# Changing a nanobody's interface with acylphosphatase

The surface covered by this nanobody lay across two helices and a neighbouring loop of an acylphosphatase from Lactobacillaceae. One helix offered hydrophobic side chains among glutamines, the other was largely polar, and the loop exposed backbone groups available for hydrogen bonding.

Target sequence: MKPTLELIAFGTVQGVGFRWATKQIADQLGLNGSVTNLADGSVKILAQGDHHKLDQLVQQIKTAPTSAAEVTDVSLRFIKHDEFKGFSVN

Starting nanobody: QVQLVESGGGLVQAGGSLRLSCAASGFTVSSVNTHWYRQAPGKEREWVAAINRGSGKTHYADSVKGRFTISRDNAKNTVYLQMNSLKPEDTAVYYCNVFLLGRGNLGTQYWGQGTQVTVSS

Computed backbone of the complex, before any changes:
């Protein structure tokens, strides 16, 4: 089990390239984890890695990484999760 | 070649103002989100402000809200950070940062070399 950032993004975040952009940013930052569309229309991000790189990811997500996306709120917490290898889109 | 060059730093008395520039080359600055970060001596780099691609919606850290304004001039391919009511705590090297996303880019991240801001009491 590893400390894992759980970020849930609310707003116009599905069907707007959001998961694709999240994966590209996470890969560039060297973060492991996943990004998943949730049934309520939000997007859940689980990320593991360096604290400074996690902060960069959070700022990128909060400011909406694609032109079609709009993030109205985020929920942040740390959870325990098995180690991820790479960053996947689910 | 992609490049970001910050300028406009200097020495200023508390309560004063400075305008920083982040001149971009090799890409169109309105096609990406642009972020400002700063790093004070002995401290970790911290996020300051951002301006969204296209729309130009702005975002600020609580510590600078109401004092700093981020803006973009698309004709000059440049992002600005107007810093008013400066405090000694604003002393830092200021960096601009972008991620280039897309099919031909592999999530490439770029930083400028930074510009020093020193606020004397």
């Amino acid at each position: 089990m590893k400390p894992t950032l759980e970020l849930i993004a609310f707003g116009t975040v599905q069907g707007v390239g959001f998961r694709w952009a999240t994966k590209q940013i996470a890969d560039q930052l060297g973060l492991n984890g996943s990004v998943t569309n949730l049934a309520d229309g939000s997007v859940k991000i689980l990320a593991q890695g360096d604290h400074h790189k996690l902060d960069q990811l959070v700022q990128q997500i909060k400011t909406a990484p694609t032109s079609a996306a709009e993030v109205t709120d985020v929920s942040l917490r740390f959870i325990k999760h098995d180690e991820f290898k790479g960053f996947s889109v689910n | 070649q992609v490049q970001l060059v910050e300028s406009g730093g200097g020495l200023v008395q508390a309560g004063g103002s400075l305008r920083l520039s982040c001149a971009a080359s090799g890409f169109t600055v309105s096609s990406v989100n642009t972020h400002w970060y700063r790093q004070a001596p002995g401290k970790e780099r911290e996020w300051v402000a951002a301006i969204n691609r296209g729309s130009g919606k702005t975002h600020y850290a609580d510590s600078v809200k109401g004092r700093f304004t981020i803006s973009r001039d698309n004709a000059k391919n440049t992002v600005y950070l107007q810093m008013n009511s400066l405090k000694p705590e604003d002393t830092a090297v200021y960096y601009c940062n972008v991620f280039l996303l897309g099919r031909g880019n592999l999530g490439t991240q770029y930083w400028g070399q930074g510009t020093q801001v020193t606020v004397s009491s």

The binder met this surface with its three variable loops, CDR1 to CDR3, and part of its framework. Each mutant was compared with the baseline, the best design up to that point. All structures and binding outcomes were computed, and none was measured.

## p.Asn33Leu

Introducing p.Asn33Leu gave much looser predicted binding. In the baseline, Asn33 of CDR1 hydrogen-bonded to the backbone of target Ala64. Leucine is similar in size but has no polar group for that bond, which may explain the loss. The mutant could not be placed reliably on the target, and asparagine stayed.

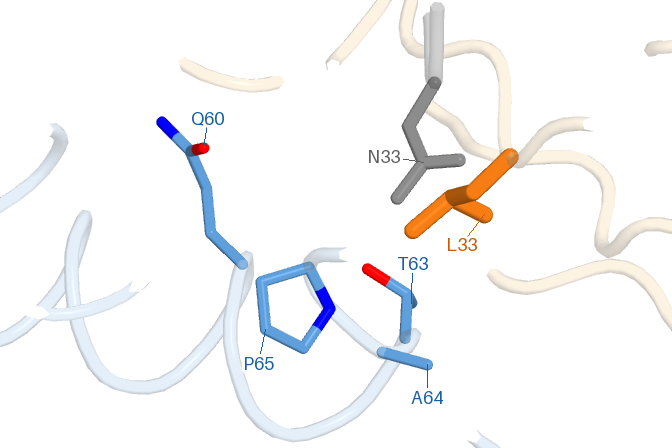
The p.Asn33Leu change, with the old side chain in gray, the new one in orange and target Gln60, Thr63, Ala64 and Pro65 in blue. Here and below, any dashes link polar atoms that lie close in one sampled model; only those that persist from model to model count as bonds in the text.

## p.Asn33Tyr

The p.Asn33Tyr mutant was predicted to engage the target far less strongly than the baseline, and was dropped. No dependable complex emerged. Tyrosine can form hydrogen bonds, but its hydroxyl sits beyond a bulky ring, probably too far out to reproduce asparagine's bond to the backbone of target Ala64.

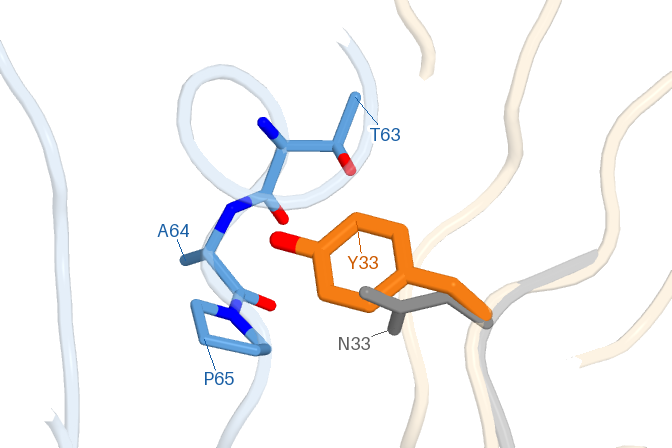
The p.Asn33Tyr mutant laid onto the baseline pose, beside target Thr63, Ala64 and Pro65.

## p.Leu101Val

The change p.Leu101Val was computed to be highly detrimental to binding. Leu101 of CDR3 had rested against target Trp20, Ala21 and Ile25, a hydrophobic patch on the first helix. Valine, one carbon shorter, kept Ala21 and Ile25 but lost Trp20. This suggested that reach mattered as well as hydrophobicity, and leucine was retained.

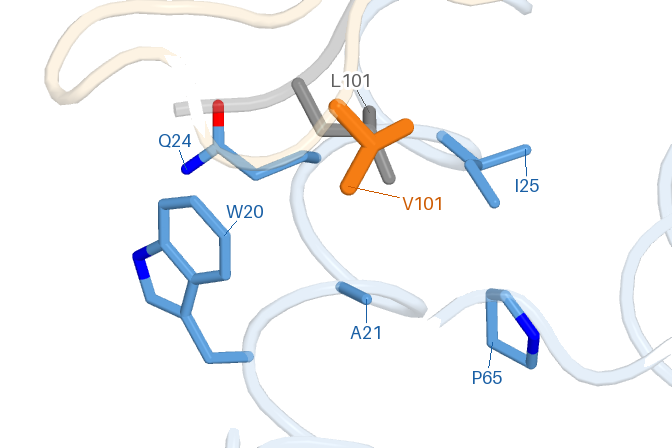
The p.Leu101Val change among target Trp20, Ala21, Gln24, Ile25 and Pro65.

## p.Ala50Lys

The binder with p.Ala50Lys was expected to bind much less avidly than the baseline, and was set aside. Ala50 of CDR2 had only grazed target Thr63, and the mutant had no convincing bound arrangement. A lightly touching residue can still occupy a tight space, and a long, charged lysine probably did not fit where a methyl group had.

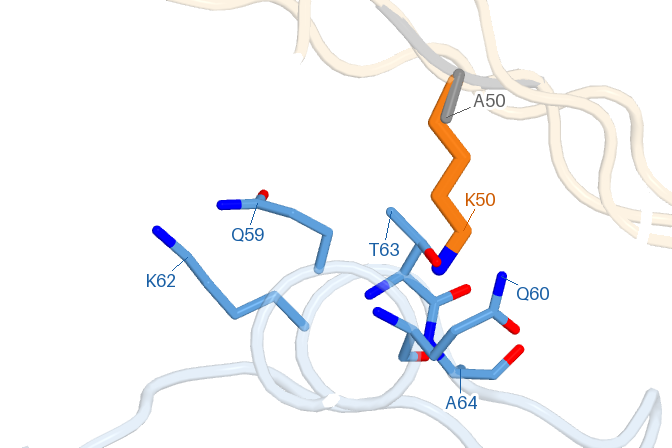
The p.Ala50Lys mutant overlaid on the baseline pose, with target Gln59, Gln60, Lys62, Thr63 and Ala64.

## p.Leu101Gln

When modelled, p.Leu101Gln hurt binding badly and was discarded. The binder's position became uncertain, so no new contacts could be assigned. Glutamine has the length that valine lacked, but its polar amide was presumably a poor partner for the nonpolar surfaces of target Trp20, Ala21 and Ile25.

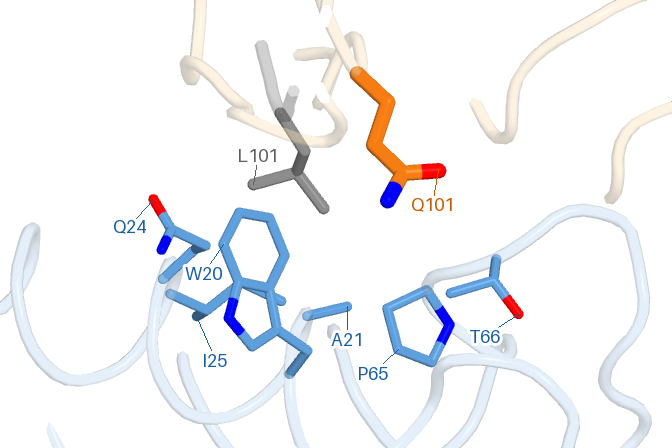
The p.Leu101Gln change near target Trp20, Ala21, Gln24, Ile25, Pro65 and Thr66.

## p.Asn105Asp

With p.Asn105Asp introduced, predicted binding became far looser, and the baseline stood. Asn105 of CDR3 had no consistent contact with the target, and the mutant yielded no trustworthy complex. Aspartate keeps the shape while adding negative charge, which might have disturbed the binder's loop, but the contacts did not explain the result.

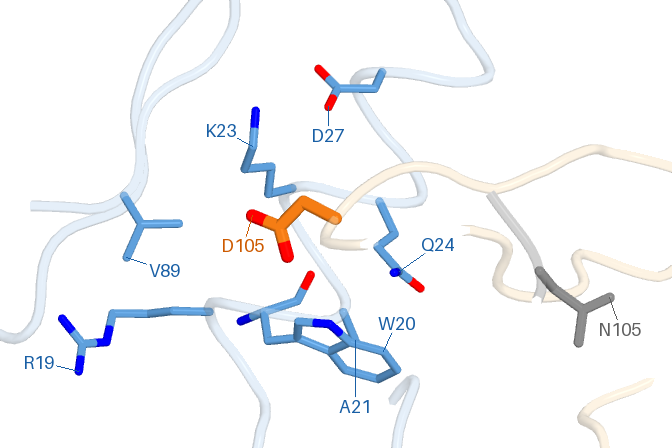
The p.Asn105Asp mutant placed on the baseline pose, near target residues including Arg19, Trp20, Lys23, Gln24 and Asp27.

## p.Arg53Glu

The p.Arg53Glu mutant engaged the target more strongly than the baseline in the prediction. Arg53 of CDR2 had lain against target Ser67. Glutamate kept that packing and added a hydrogen bond to the same residue's backbone. A carboxylate can accept a bond from a backbone NH, which arginine's side chain cannot, and this plausibly accounted for the gain. The mutant became the new baseline.

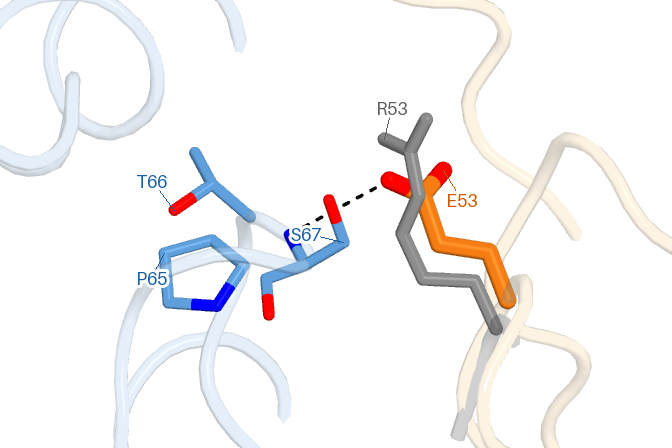
The p.Arg53Glu change beside target Pro65, Thr66 and Ser67.

## p.Leu101Phe

Relative to the new baseline, p.Leu101Phe was predicted to be detrimental to binding and was not kept. The ring packed against target Gln24 and Ile25, giving up leucine's contacts with Trp20 and Ala21. Binder Gln109 also lost its hydrogen bond to target Gln56. Extra hydrophobic bulk apparently did not make up for a poorer match in shape.

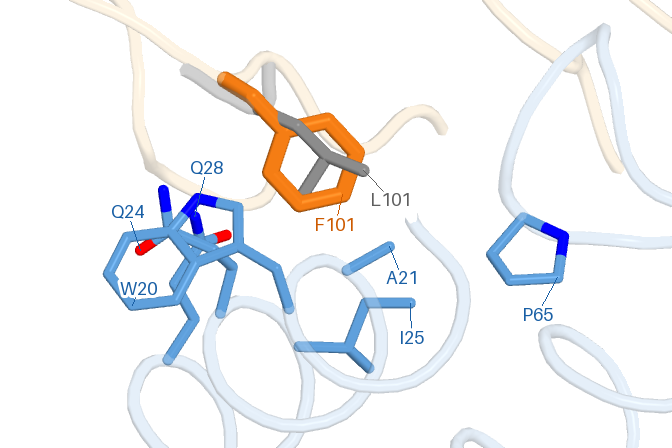
The p.Leu101Phe change among target Trp20, Ala21, Gln24, Ile25, Gln28 and Pro65.

## p.Ser55Thr

The binder with p.Ser55Thr was expected to bind about as avidly as the baseline, which remained in place. Neither serine nor the slightly bulkier threonine made lasting contact with the target from this CDR2 position. A salt bridge between binder Lys57 and target Glu70 disappeared without evident cost, suggesting that it contributed little.

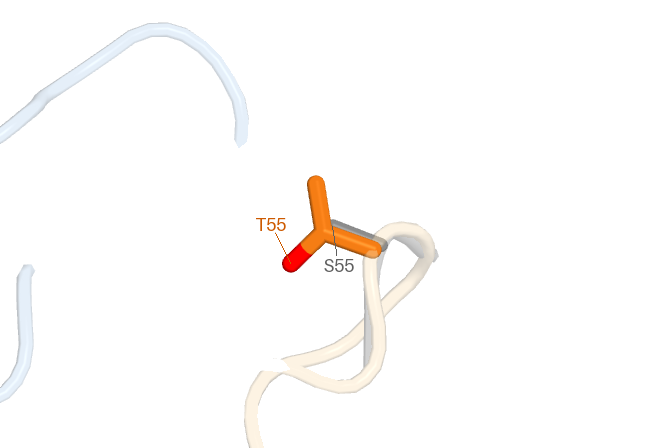
The p.Ser55Thr change, with no target residue close enough to be drawn.

## p.Asn33Pro

Binding was computed for p.Asn33Pro, which hurt it severely and was rejected. No reliable pose was found. Proline's side chain cannot hydrogen-bond to the backbone of target Ala64 as asparagine's did, and its ring restricts the main chain, so it may also have distorted CDR1.

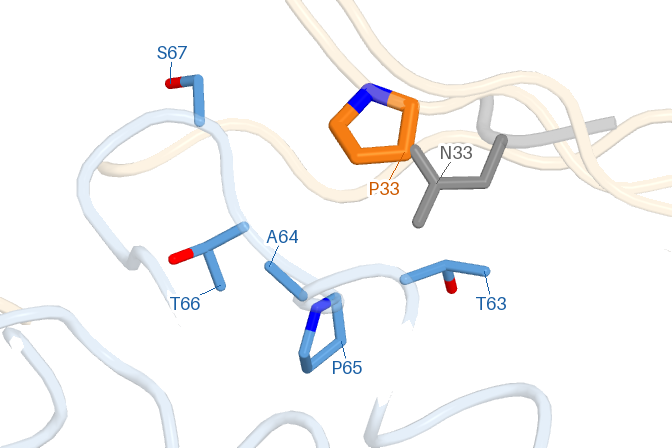
The p.Asn33Pro change alongside target Thr63, Ala64, Pro65, Thr66 and Ser67.

## p.Asn33Leu in the Glu53 background

Introducing p.Asn33Leu into the baseline carrying Glu53 again gave much looser predicted binding, and asparagine stayed. The complex was once more ill defined. The added bond from CDR2 to the target loop thus seemed unable to substitute for the one between binder Asn33 and target Ala64.

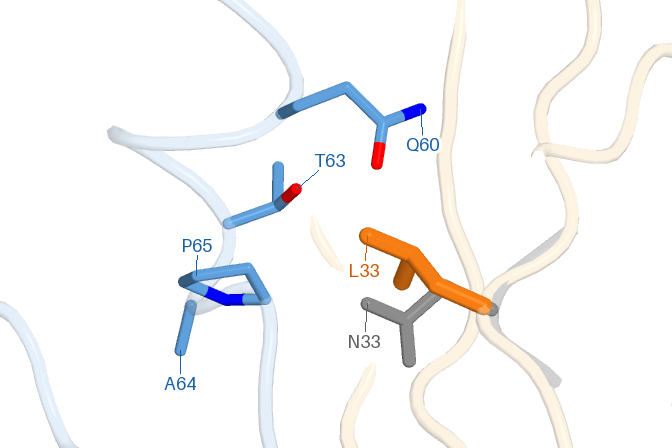
The p.Asn33Leu mutant superimposed on the baseline pose, with target Gln60, Thr63, Ala64 and Pro65.

## p.Phe99Leu

The p.Phe99Leu mutant was modelled as engaging the target far less strongly than the baseline, and went no further. Phe99 of CDR3 had bridged the target's helices, touching Ile25, Gln28 and Leu29 on one and Gln60 on the other. Leucine probably lacked the broad, flat surface needed to span them, although the mutant's placement was too uncertain to show this.

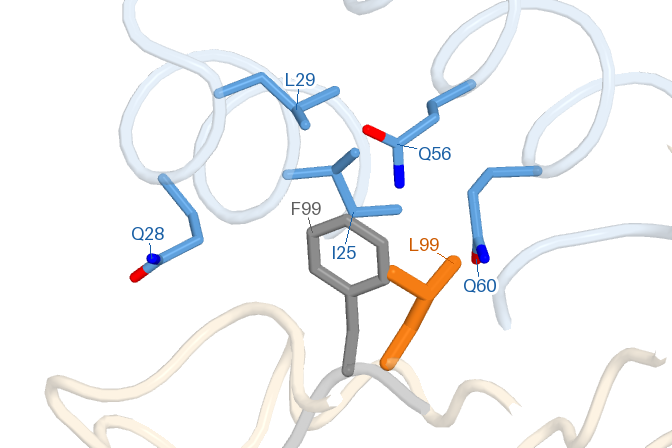
The p.Phe99Leu mutant laid onto the baseline pose, among target Ile25, Gln28, Leu29, Gln56 and Gln60.

## p.Gly104Val

The change p.Gly104Val was predicted to be roughly neutral for binding and was not carried forward. Gly104 of CDR3 had brushed target Gln24, while valine found no steady partner, so its added hydrophobic surface apparently went unused. The salt bridge from binder Lys57 to target Glu70 was again lost with no clear penalty.

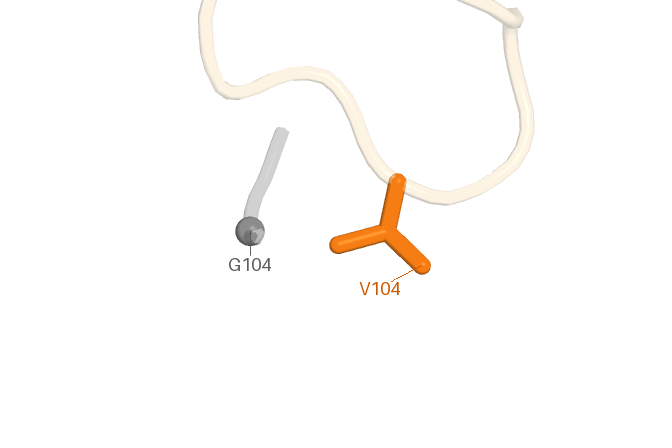
The p.Gly104Val change, with the old binder laid onto the new pose and no target residue near enough to be drawn.

## p.His59Lys

The binder with p.His59Lys was expected to bind less avidly than the baseline, so histidine remained. His59 of CDR2 had packed against target Thr63. Lysine touched both Thr63 and target Lys62, while binder Asn33 and His35 gained hydrogen bonds to the backbone and side chain of Thr63, respectively. Bringing like charges together at Lys62 may have outweighed these additions.

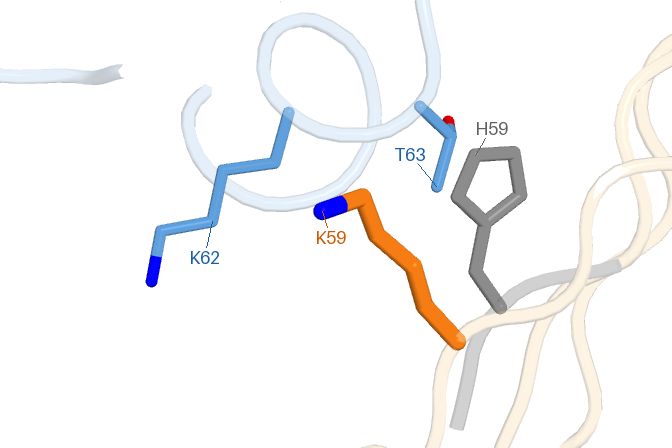
The p.His59Lys change next to target Lys62 and Thr63.

## p.Gly107Asn

When modelled, p.Gly107Asn helped binding, and it joined p.Arg53Glu in the baseline. Both glycine and asparagine at this CDR3 position only skimmed target Gln24 and Gln28, and the salt bridge between binder Lys57 and target Glu70 was lost. The contacts therefore left the gain unexplained. One possibility was that replacing a flexible glycine steadied the loop.

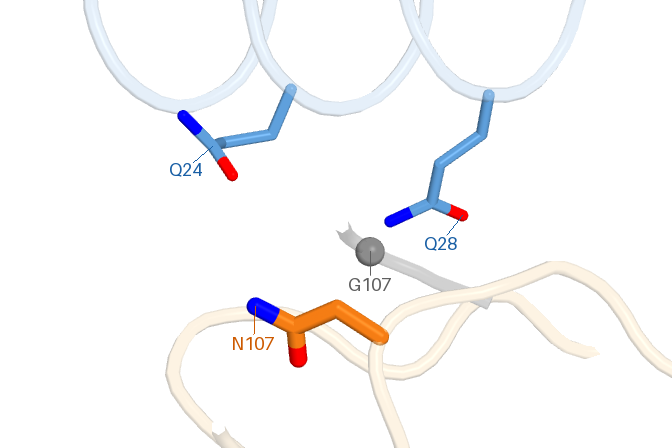
The p.Gly107Asn change near target Gln24 and Gln28.

## p.Glu53His

Introducing p.Glu53His made predicted binding much looser, and glutamate was kept. In this baseline, binder Glu53 packed against target Ser67 and hydrogen-bonded to both its backbone and its side chain. Histidine bonded instead to the backbone of target Ala64 and Thr66, while resting on Thr66 and Ser67.

Elsewhere, binder Asn33 and His35 gained hydrogen bonds to target Thr63, as did binder Glu44 to target His52, but binder Gln109 lost its bond to target Gln56. Taken with the earlier arginine, this suggested that a carboxylate bonded to Ser67 was worth more than these alternative contacts.

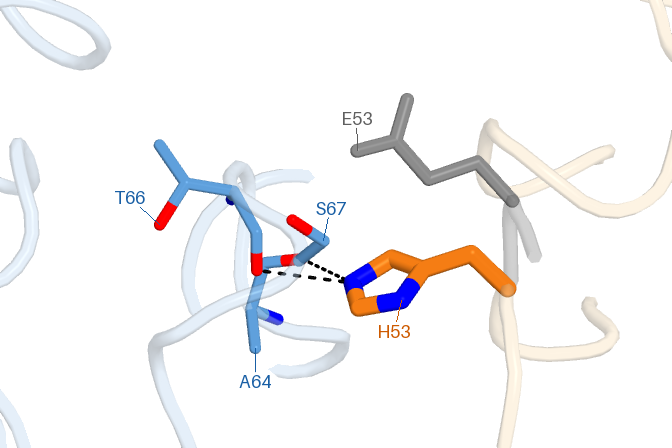
The p.Glu53His change beside target Ala64, Thr66 and Ser67.

## p.Thr108Val

The p.Thr108Val mutant was predicted to engage the target less strongly than the baseline, and was dropped. Thr108 of CDR3 had scarcely reached target Gln28. Valine, with a methyl in place of the hydroxyl, packed against Gln28 and hydrogen-bonded to it through its own backbone. However, neighbouring binder Gln109 lost its bond to target Gln56, perhaps the costlier side of the exchange.

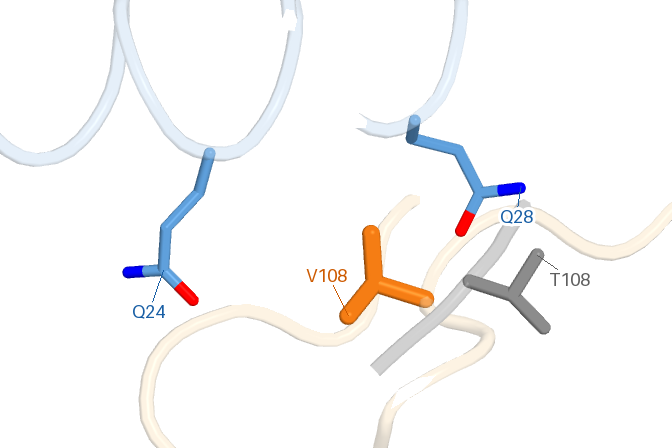
The p.Thr108Val change with target Gln24 and Gln28.

## p.Leu100Met

Relative to the baseline, p.Leu100Met was computed to be about neutral for binding and was not adopted. Either residue at this CDR3 position bonded to target Gln28 through the binder's backbone, which probably explained the tolerance. Binder Asn107 gained a hydrogen bond to target Gln24, while binder Glu53 lost its bond to the side chain of target Ser67.

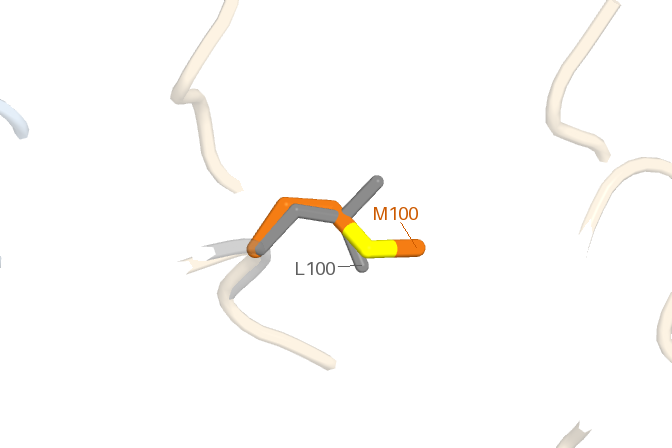
The p.Leu100Met change, with no target residue near enough to appear.

## p.Leu101Met

The binder with p.Leu101Met was expected to bind far less avidly than the baseline, and leucine stayed. Methionine touched target Ala21, Gln24 and Ile25 but missed Trp20, as valine and phenylalanine had. Length and hydrophobicity together thus seemed insufficient without leucine's particular branched shape.

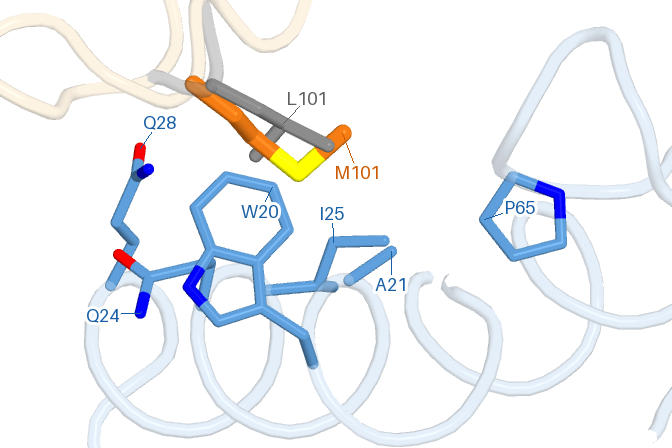
The p.Leu101Met change among target Trp20, Ala21, Gln24, Ile25, Gln28 and Pro65.

## The final design: p.Arg53Glu/p.Gly107Asn

The best design carried p.Arg53Glu/p.Gly107Asn. It was predicted to bind far better than the starting nanobody, and its interface was modelled with confidence.

Final sequence: QVQLVESGGGLVQAGGSLRLSCAASGFTVSSVNTHWYRQAPGKEREWVAAINEGSGKTHYADSVKGRFTISRDNAKNTVYLQMNSLKPEDTAVYYCNVFLLGRGNLNTQYWGQGTQVTVSS

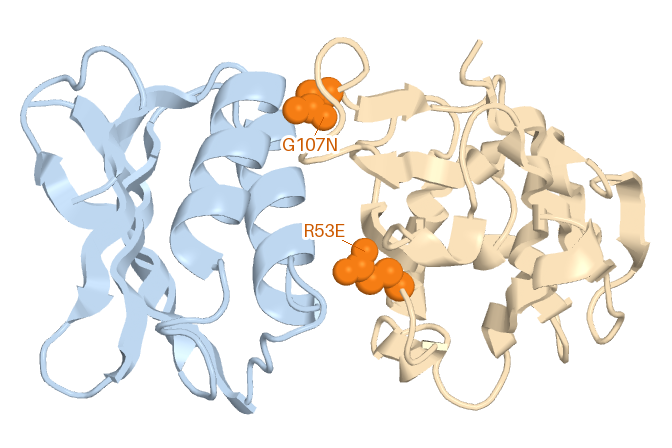
The whole final complex, with the target in pale blue, the binder in pale orange and the side chains changed by p.Arg53Glu/p.Gly107Asn as orange spheres.

## What this target wanted from a binder

On the target's helices, the predictions favored closely fitted hydrophobic side chains from CDR3: leucine at binder position 101 against Trp20, Ala21 and Ile25, and phenylalanine at 99 spanning both helices. The backbone of binder Leu100 and Gln109 held target Gln28, and Gln109 also bonded to target Gln56, a link missing from several poorer mutants. Binder His35, Tyr37, Glu44, Trp47 and Trp111 lined the polar helix, although no change tested them.

Around the target's loop, the predictions favored well-placed hydrogen bonds, with a compact asparagine at binder position 33 for the backbone of Ala64 and a glutamate at 53 for Ser67. Beside target Thr63, the binder's small Ala50 and its His59 were each preferred to lysine. In CDR3, asparagine was preferred to glycine at 107, for reasons that remained unclear.

Binder positions 55, 100 and 104 tolerated the changes tried. The predictions argued against replacing binder Asn33, Glu53, Phe99 or Leu101, putting lysine near target Thr63, and placing aspartate at binder position 105 or valine at 108. Several disfavored mutants gained contacts, so the shape and chemistry of each contact appeared to matter more than their number.